Target, a metallopeptidase family protein from the Bacteroidota/Chlorobiota group: MAQQRGHIELTRDAFEEIAQDAYDALPDDFHDTIDNVYIVVEDYPSEETQKKMRVSREGLLGLYEGVPLTQRGTWYGSTPVLPDRITLYQKNIEAVCRDEDELELRIMEVLFHELGHYFGMDEKQVRAAMKKFM

Starting binder, a nanobody: QVQLQESGGGLVQAGGSLRLSCVASGRTDGLYRNVWFRQAPGKERKFVAAIEDDETEYAESVKGRFTISRDNAKNTVHLQMNSLKPEDTAVYYCHSEEEDELATYWGKGTQVTVSS

In silico complex, binder last:
């Protein structure tokens, strides 16, 4: 019997290409202000991450790890800050998307949320920014 | 921190109706998007309906027959299923998304069986 799918499933390489496109499509303000942000893709959050965030394996779409801009550098001559990382959880995102267009939009939403918090935006501000841009 | 519990499933004759409920407990004040999915035996899980703010979306196979609604005072999402067909037989899963940490939650599912 042919497998019938209600959601998209991509190779890691194809997913990463769409994720890069989504990141590149973000407003220039995000790009101009942020240094050294990586996009990392994993199938699911690790058990350690699940415990830390108090979520199930399926319960997290993305995770920002780094020092938010509002908490950075208050001392003259401060040490260099390590690169920030945004992890996308591929299988969890795919589980709620039906095609590549929906996937790209969902990844953009995840990135807006994570980067919005980096800029100290609250959820209302993040949603307003997404509606304006997207 | 959020638990979802579905109820209202069961056995019903074709043409009948069921009303599913999904009750959220825990820290529910950040939930903004609620979705019903279903999974028939041996098939992939499929989108059924979603509600975000006042906007609803339905799969083509259920438009006109199913209605999703939300009661924020009771932290409950409903799926009213009318004119049920054997093809609607599946486990129905409640899914919720948080606004601010991109955490999502899944219920354990409730069985709906539509006999011909």

The site on the target combines helical residues, including V96, R106, E109, H113, E123 and R127, with loop residues such as R98 and the stretch from E58 to L61. The nanobody meets it mainly through CDR3 and framework side chains. Residues are numbered sequentially along each chain, with no antibody numbering scheme. All structures and outcomes here are model predictions, and none has been measured.

Round 1. What does H95Y, in the binder's CDR3, do to the starting design?

Result: The modelled interface improves. Histidine and tyrosine both rest against the target's V96, so the larger ring may simply cover this nonpolar side chain better. The H95Y design becomes the running best.

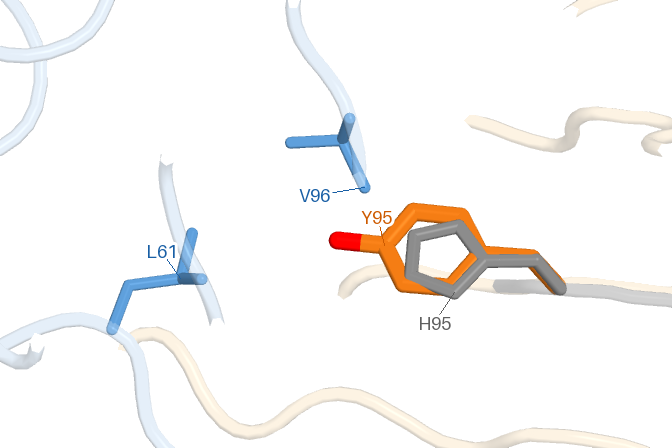
H95Y near target L61 and V96, with the old side chain gray, the new one orange and target residues blue. These views use one predicted model apiece and draw its polar contacts as dashes; some don't hold up in repeat predictions, and the text doesn't count them.

Round 2. How does reversing a CDR2 charge with E55R affect the running best?

Result: Predicted binding is about the same. Neither glutamate nor arginine keeps a steady contact with the target, which probably leaves the charge little to act on. E55 stays.

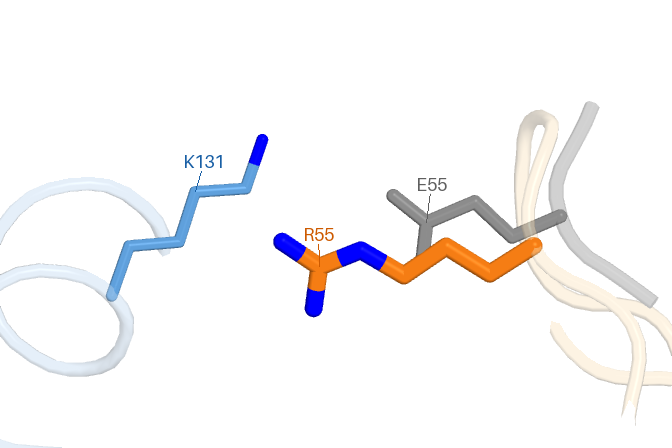
E55R, shown with target K131.

Round 3. What happens with R33Q in CDR1?

Result: The mutation is expected to hurt. The binder's R33 lies near the target's R106, a pairing of like charges that looks worth removing. Yet with neutral glutamine the model cannot place the binder reliably. The contacts do not explain this, and R33 is retained.

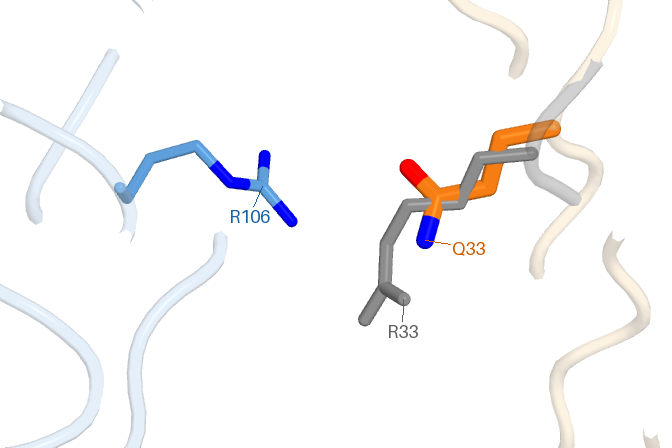
R33Q, shown with target R106.

Round 4. How does R33M fare at the same position?

Result: It is predicted to weaken binding. Methionine keeps much of arginine's length and flexibility without the charge facing the target's R106, but the binding pose becomes uncertain. A long side chain alone seems insufficient, so the mutation is dropped.

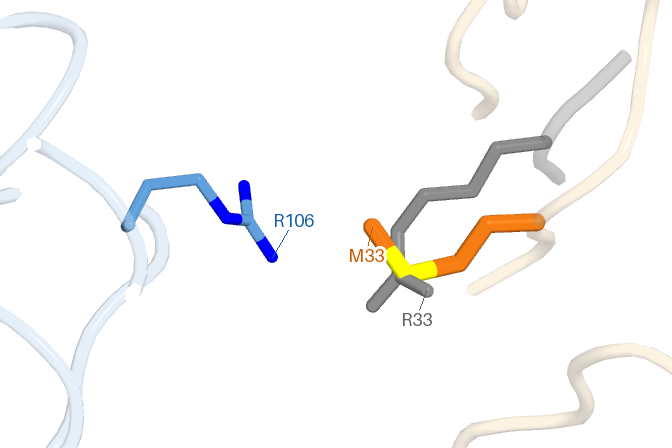
R33M, shown with target R106.

Round 5. What about Y32K, next door in CDR1?

Result: The modelled interface deteriorates. The binder's Y32 only grazes the target's R127, and the lysine variant has no dependable pose. Losing the ring, or bringing a positive charge toward that arginine, could be responsible. Y32 stays.

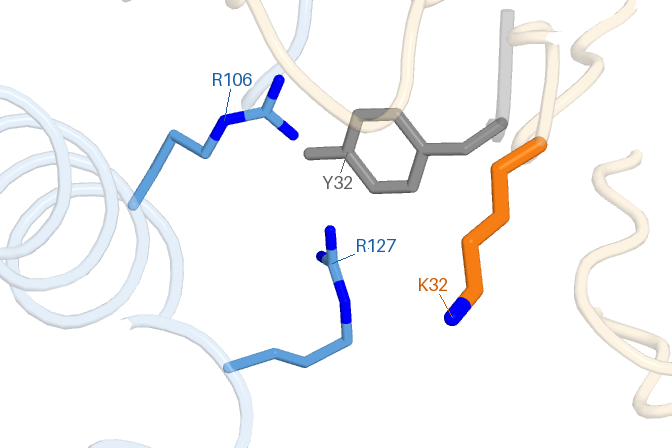
Y32K, shown with target R106 and R127.

Round 6. What is the effect of E99T in CDR3?

Result: Expected affinity is essentially unchanged. The binder's E99 forms a salt bridge with the target's R127, lies against it and E123, and hydrogen-bonds to H113 through a backbone contact. Threonine merely brushes E123 and R127. One possible reading is that glutamate's attraction to R127 is offset by its closeness to the acidic E123. The running best keeps E99.

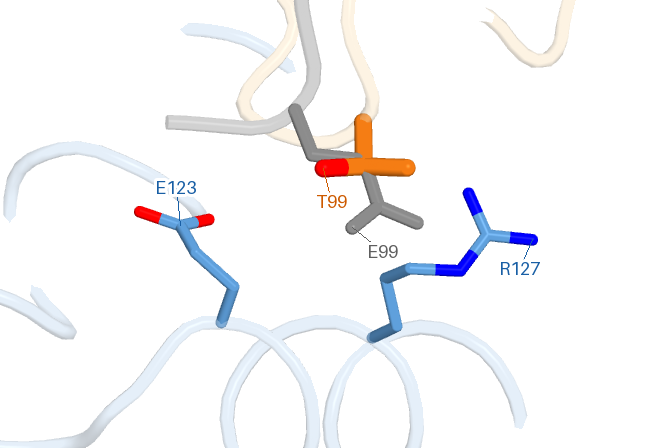
E99T, shown with target E123 and R127.

Round 7. Where does R33S, with its small polar side chain, leave the design?

Result: This mutation is expected to reduce affinity. Serine removes both the bulk and the positive charge beside the target's R106, and no trustworthy pose emerges. It is set aside.

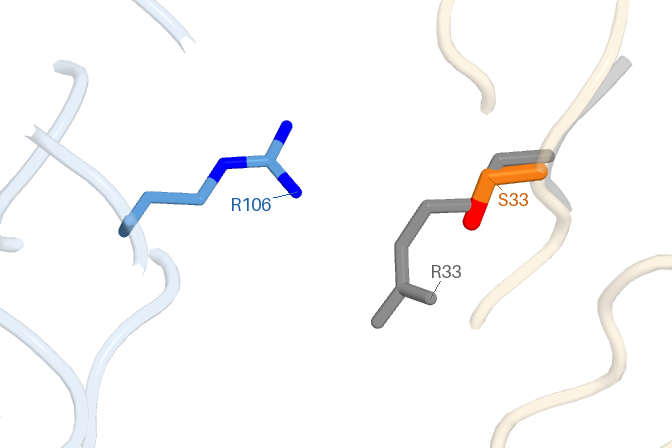
R33S, shown with target R106.

Round 8. What follows from enlarging the CDR1 ring with Y32W?

Result: The modelled interface is neither better nor worse. Tyrosine's light touch on the target's R127 gives way to no lasting contact. Since tryptophan is tolerated where lysine is not, an uncharged aromatic residue may matter more than that touch. Y32 remains.

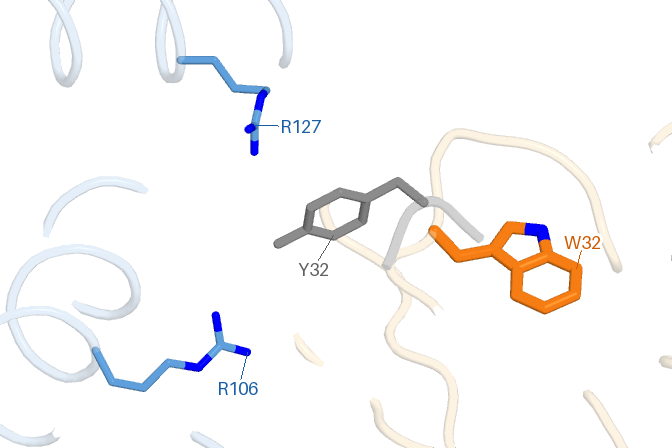
Y32W, shown with target R106 and R127.

Round 9. How does CDR3 respond to A103P?

Result: Binding is predicted to weaken. Alanine lightly touches the target's V55 and G59, while proline reaches only G59, and the neighbouring binder residue T104 stops packing against G59. Proline restricts the backbone and lacks an amide hydrogen, which may suit poorly a segment that pairs with the target's backbone. It is not kept.

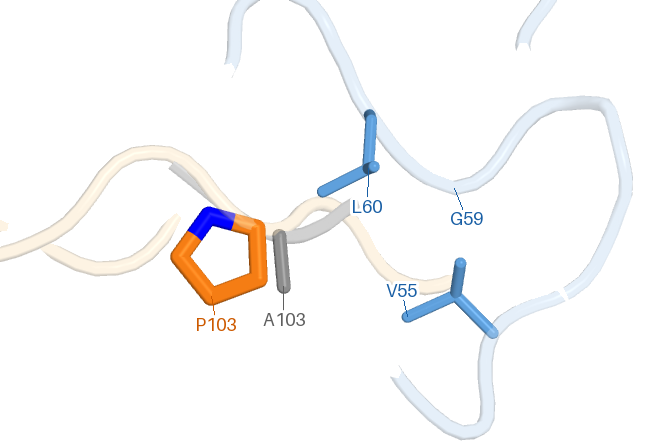
A103P, shown with target V55, G59 and L60.

Round 10. What does E97Y do in CDR3?

Result: It is expected to hurt badly. The binder's E97 makes a salt bridge with the target's R106, and with tyrosine the model finds no convincing placement. The charge pair is probably an anchor, although the ring's bulk could also contribute. E97 stays.

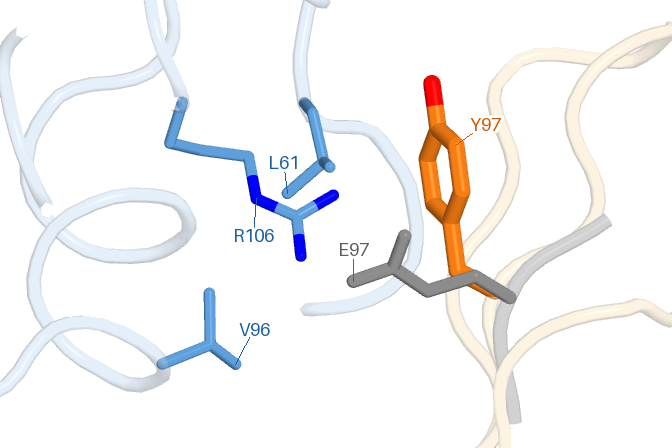
E97Y, laid onto the earlier design's pose, with target L61, V96 and R106.

Round 11. How does the short, branched side chain of R33V fare?

Result: The modelled interface deteriorates sharply, and the pose is again unresolved. Glutamine, methionine, serine and valine all remove the like charge near the target's R106, and all fall short of arginine. The binder's R33 might support its own loop structure, but the target contacts give no explanation. It stays in place.

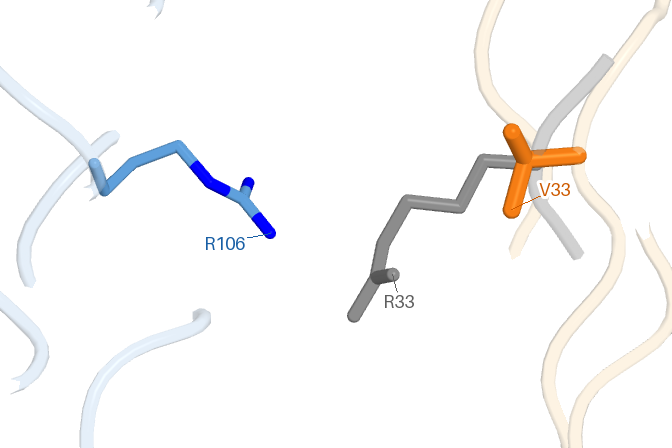
R33V, shown with target R106.

Round 12. What comes of neutralizing a CDR2 charge with E55Q?

Result: No real change in affinity is predicted. Like glutamate, glutamine finds no consistent partner on the target. Negative, positive and neutral residues have now performed alike here, and E55 is left as it is.

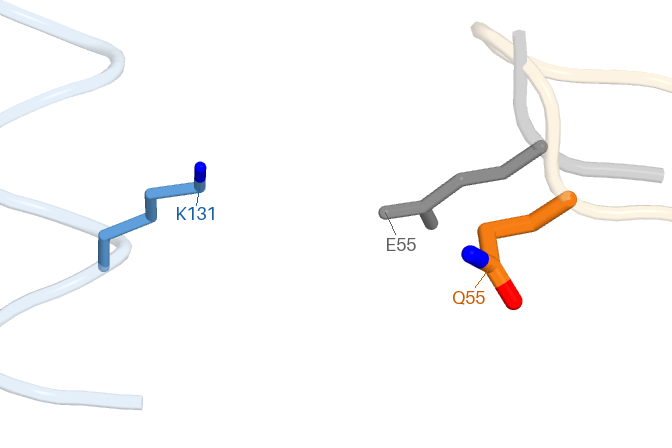
E55Q, shown with target K131.

Round 13. What happens when Y95T replaces a CDR3 ring with threonine?

Result: A large loss of affinity is expected. The binder's Y95 sits against the target's V96, whereas the threonine variant cannot be positioned with confidence. Threonine is probably too short to fill the same space, and Y95 is retained.

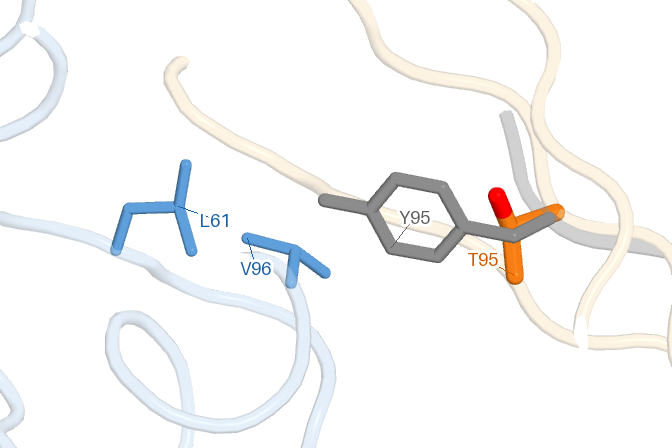
Y95T, laid onto the earlier design's pose, with target L61 and V96.

Round 14. And what of an acidic residue there, with Y95D?

Result: This is predicted to weaken binding greatly, again leaving the pose uncertain. Aspartate is short and would put a charge beside the target's nonpolar V96. Together, the variants suggest that the position needs a ring, with tyrosine preferred to histidine. Y95 stays.

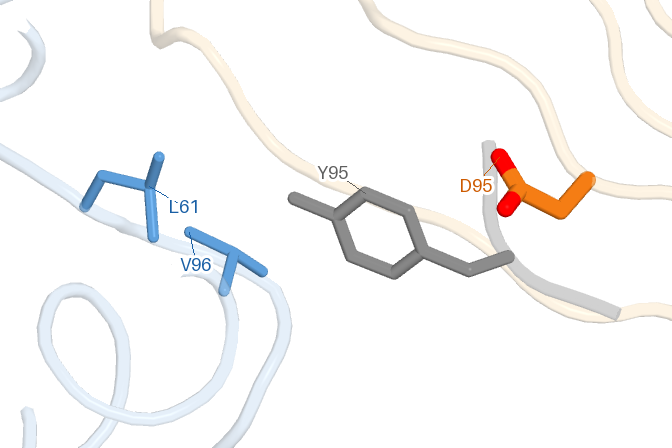
Y95D, shown with target L61 and V96.

Round 15. How does the CDR3 charge reversal E101K compare with the running best?

Result: It is expected to enhance affinity. Glutamate skims the target's M53, L60, G62 and H113, and lysine skims only H113. Elsewhere, the binder's L102 gains packing against target G62, its W106 meets target V96, and its D100 no longer sits close to the like-charged target E123. Making this acidic loop less negative may let it settle better beside the target's glutamates. The H95Y/E101K design becomes the running best.

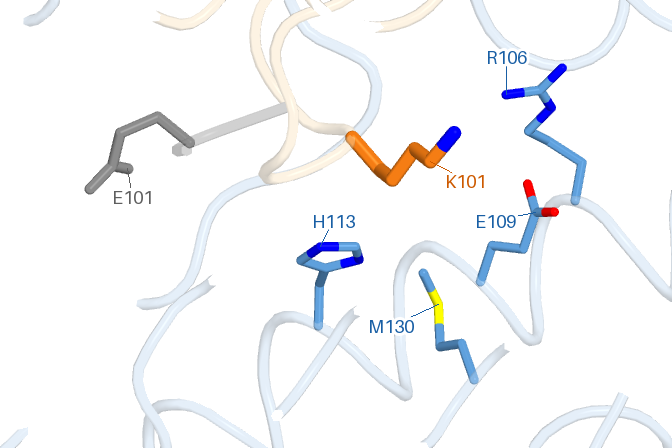
E101K, with the old binder laid onto the new pose, near target R106, E109, H113 and M130.

Round 16. What does A103R do on this background?

Result: The modelled interface improves greatly. Alanine makes only glancing contact with the target's G59 and L60, while arginine lies against V55 and hydrogen-bonds to the backbone of M53. Its length and hydrogen-bond donors seem well suited to this part of the target.

Other contacts shift too. The binder's K101 now packs and forms a salt bridge with target E109, and its Y32 hydrogen-bonds to target R127. Meanwhile, binder Q1 loses its hydrogen bond and packing with target R54, and binder D53 loses a salt bridge with target K131. The gain may therefore reflect a wider adjustment of the interface. A103R joins the running best.

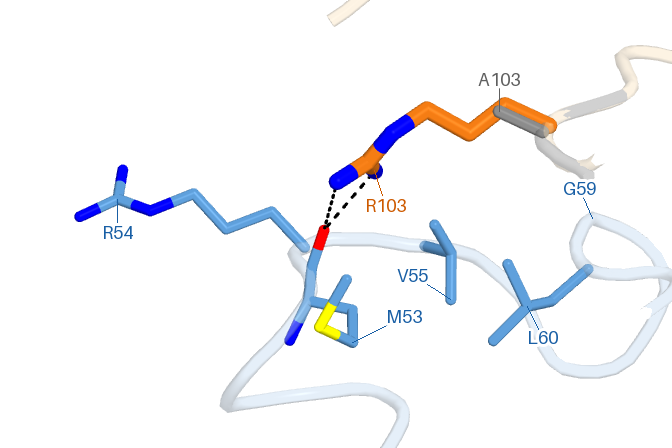
A103R, shown with target M53, R54, V55, G59 and L60.

Round 17. What is the effect of shortening a CDR2 side chain with E57D?

Result: Predicted binding holds about level. Aspartate preserves glutamate's salt bridge with the target's R98, suggesting that the pairing tolerates either length. E57 is kept.

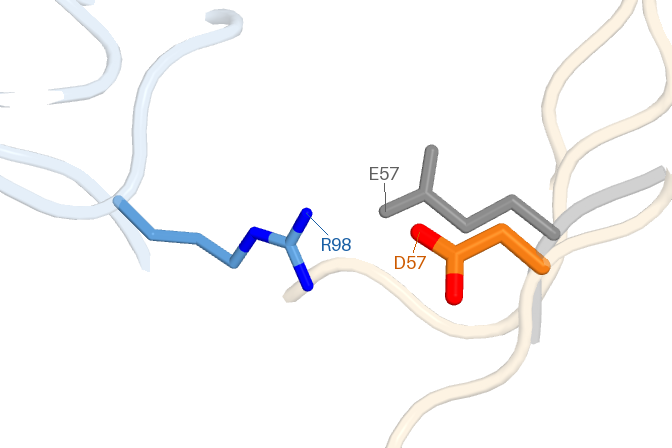
E57D, shown with target R98.

The best design overall is H95Y/E101K/A103R. It is predicted to bind far better than the starting nanobody, with moderate confidence in the modelled interface.

Final sequence: QVQLQESGGGLVQAGGSLRLSCVASGRTDGLYRNVWFRQAPGKERKFVAAIEDDETEYAESVKGRFTISRDNAKNTVHLQMNSLKPEDTAVYYCYSEEEDKLRTYWGKGTQVTVSS

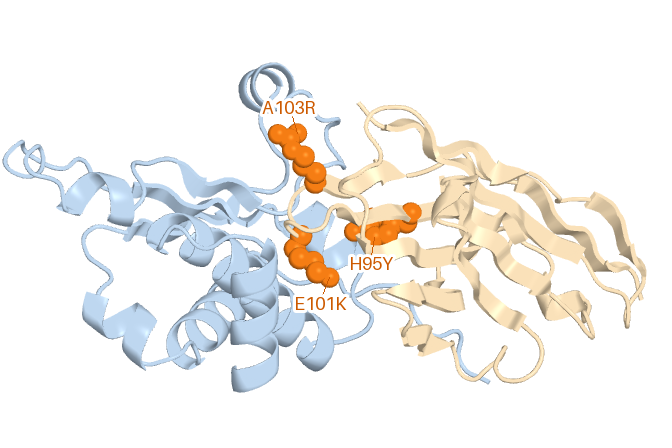
The final complex, with the target pale blue, the binder pale orange and side chains that differ from the start as orange spheres.

For this target, the predictions favor an interface carried mainly by CDR3. They prefer tyrosine at binder position 95, joining framework F37 and W106 around the target's V96, and glutamate at 97 opposite target R106. Lysine is favored at 101, where it pairs with target E109 once arginine occupies 103 and reaches target M53 and V55. The binder's L102 and T104 hydrogen-bond to the backbone of the target's E58 to L61 stretch, though neither has been varied.

Outside CDR3, the predictions favor keeping arginine at binder position 33 despite the nearby like charge, and an aromatic residue at 32. Either acidic residue serves at 57 opposite target R98, while 55 and 99 tolerate the substitutions tried. The binder changes they argue against are short or acidic side chains at 95, tyrosine at 97, proline at 103, lysine at 32 and neutral replacements for R33.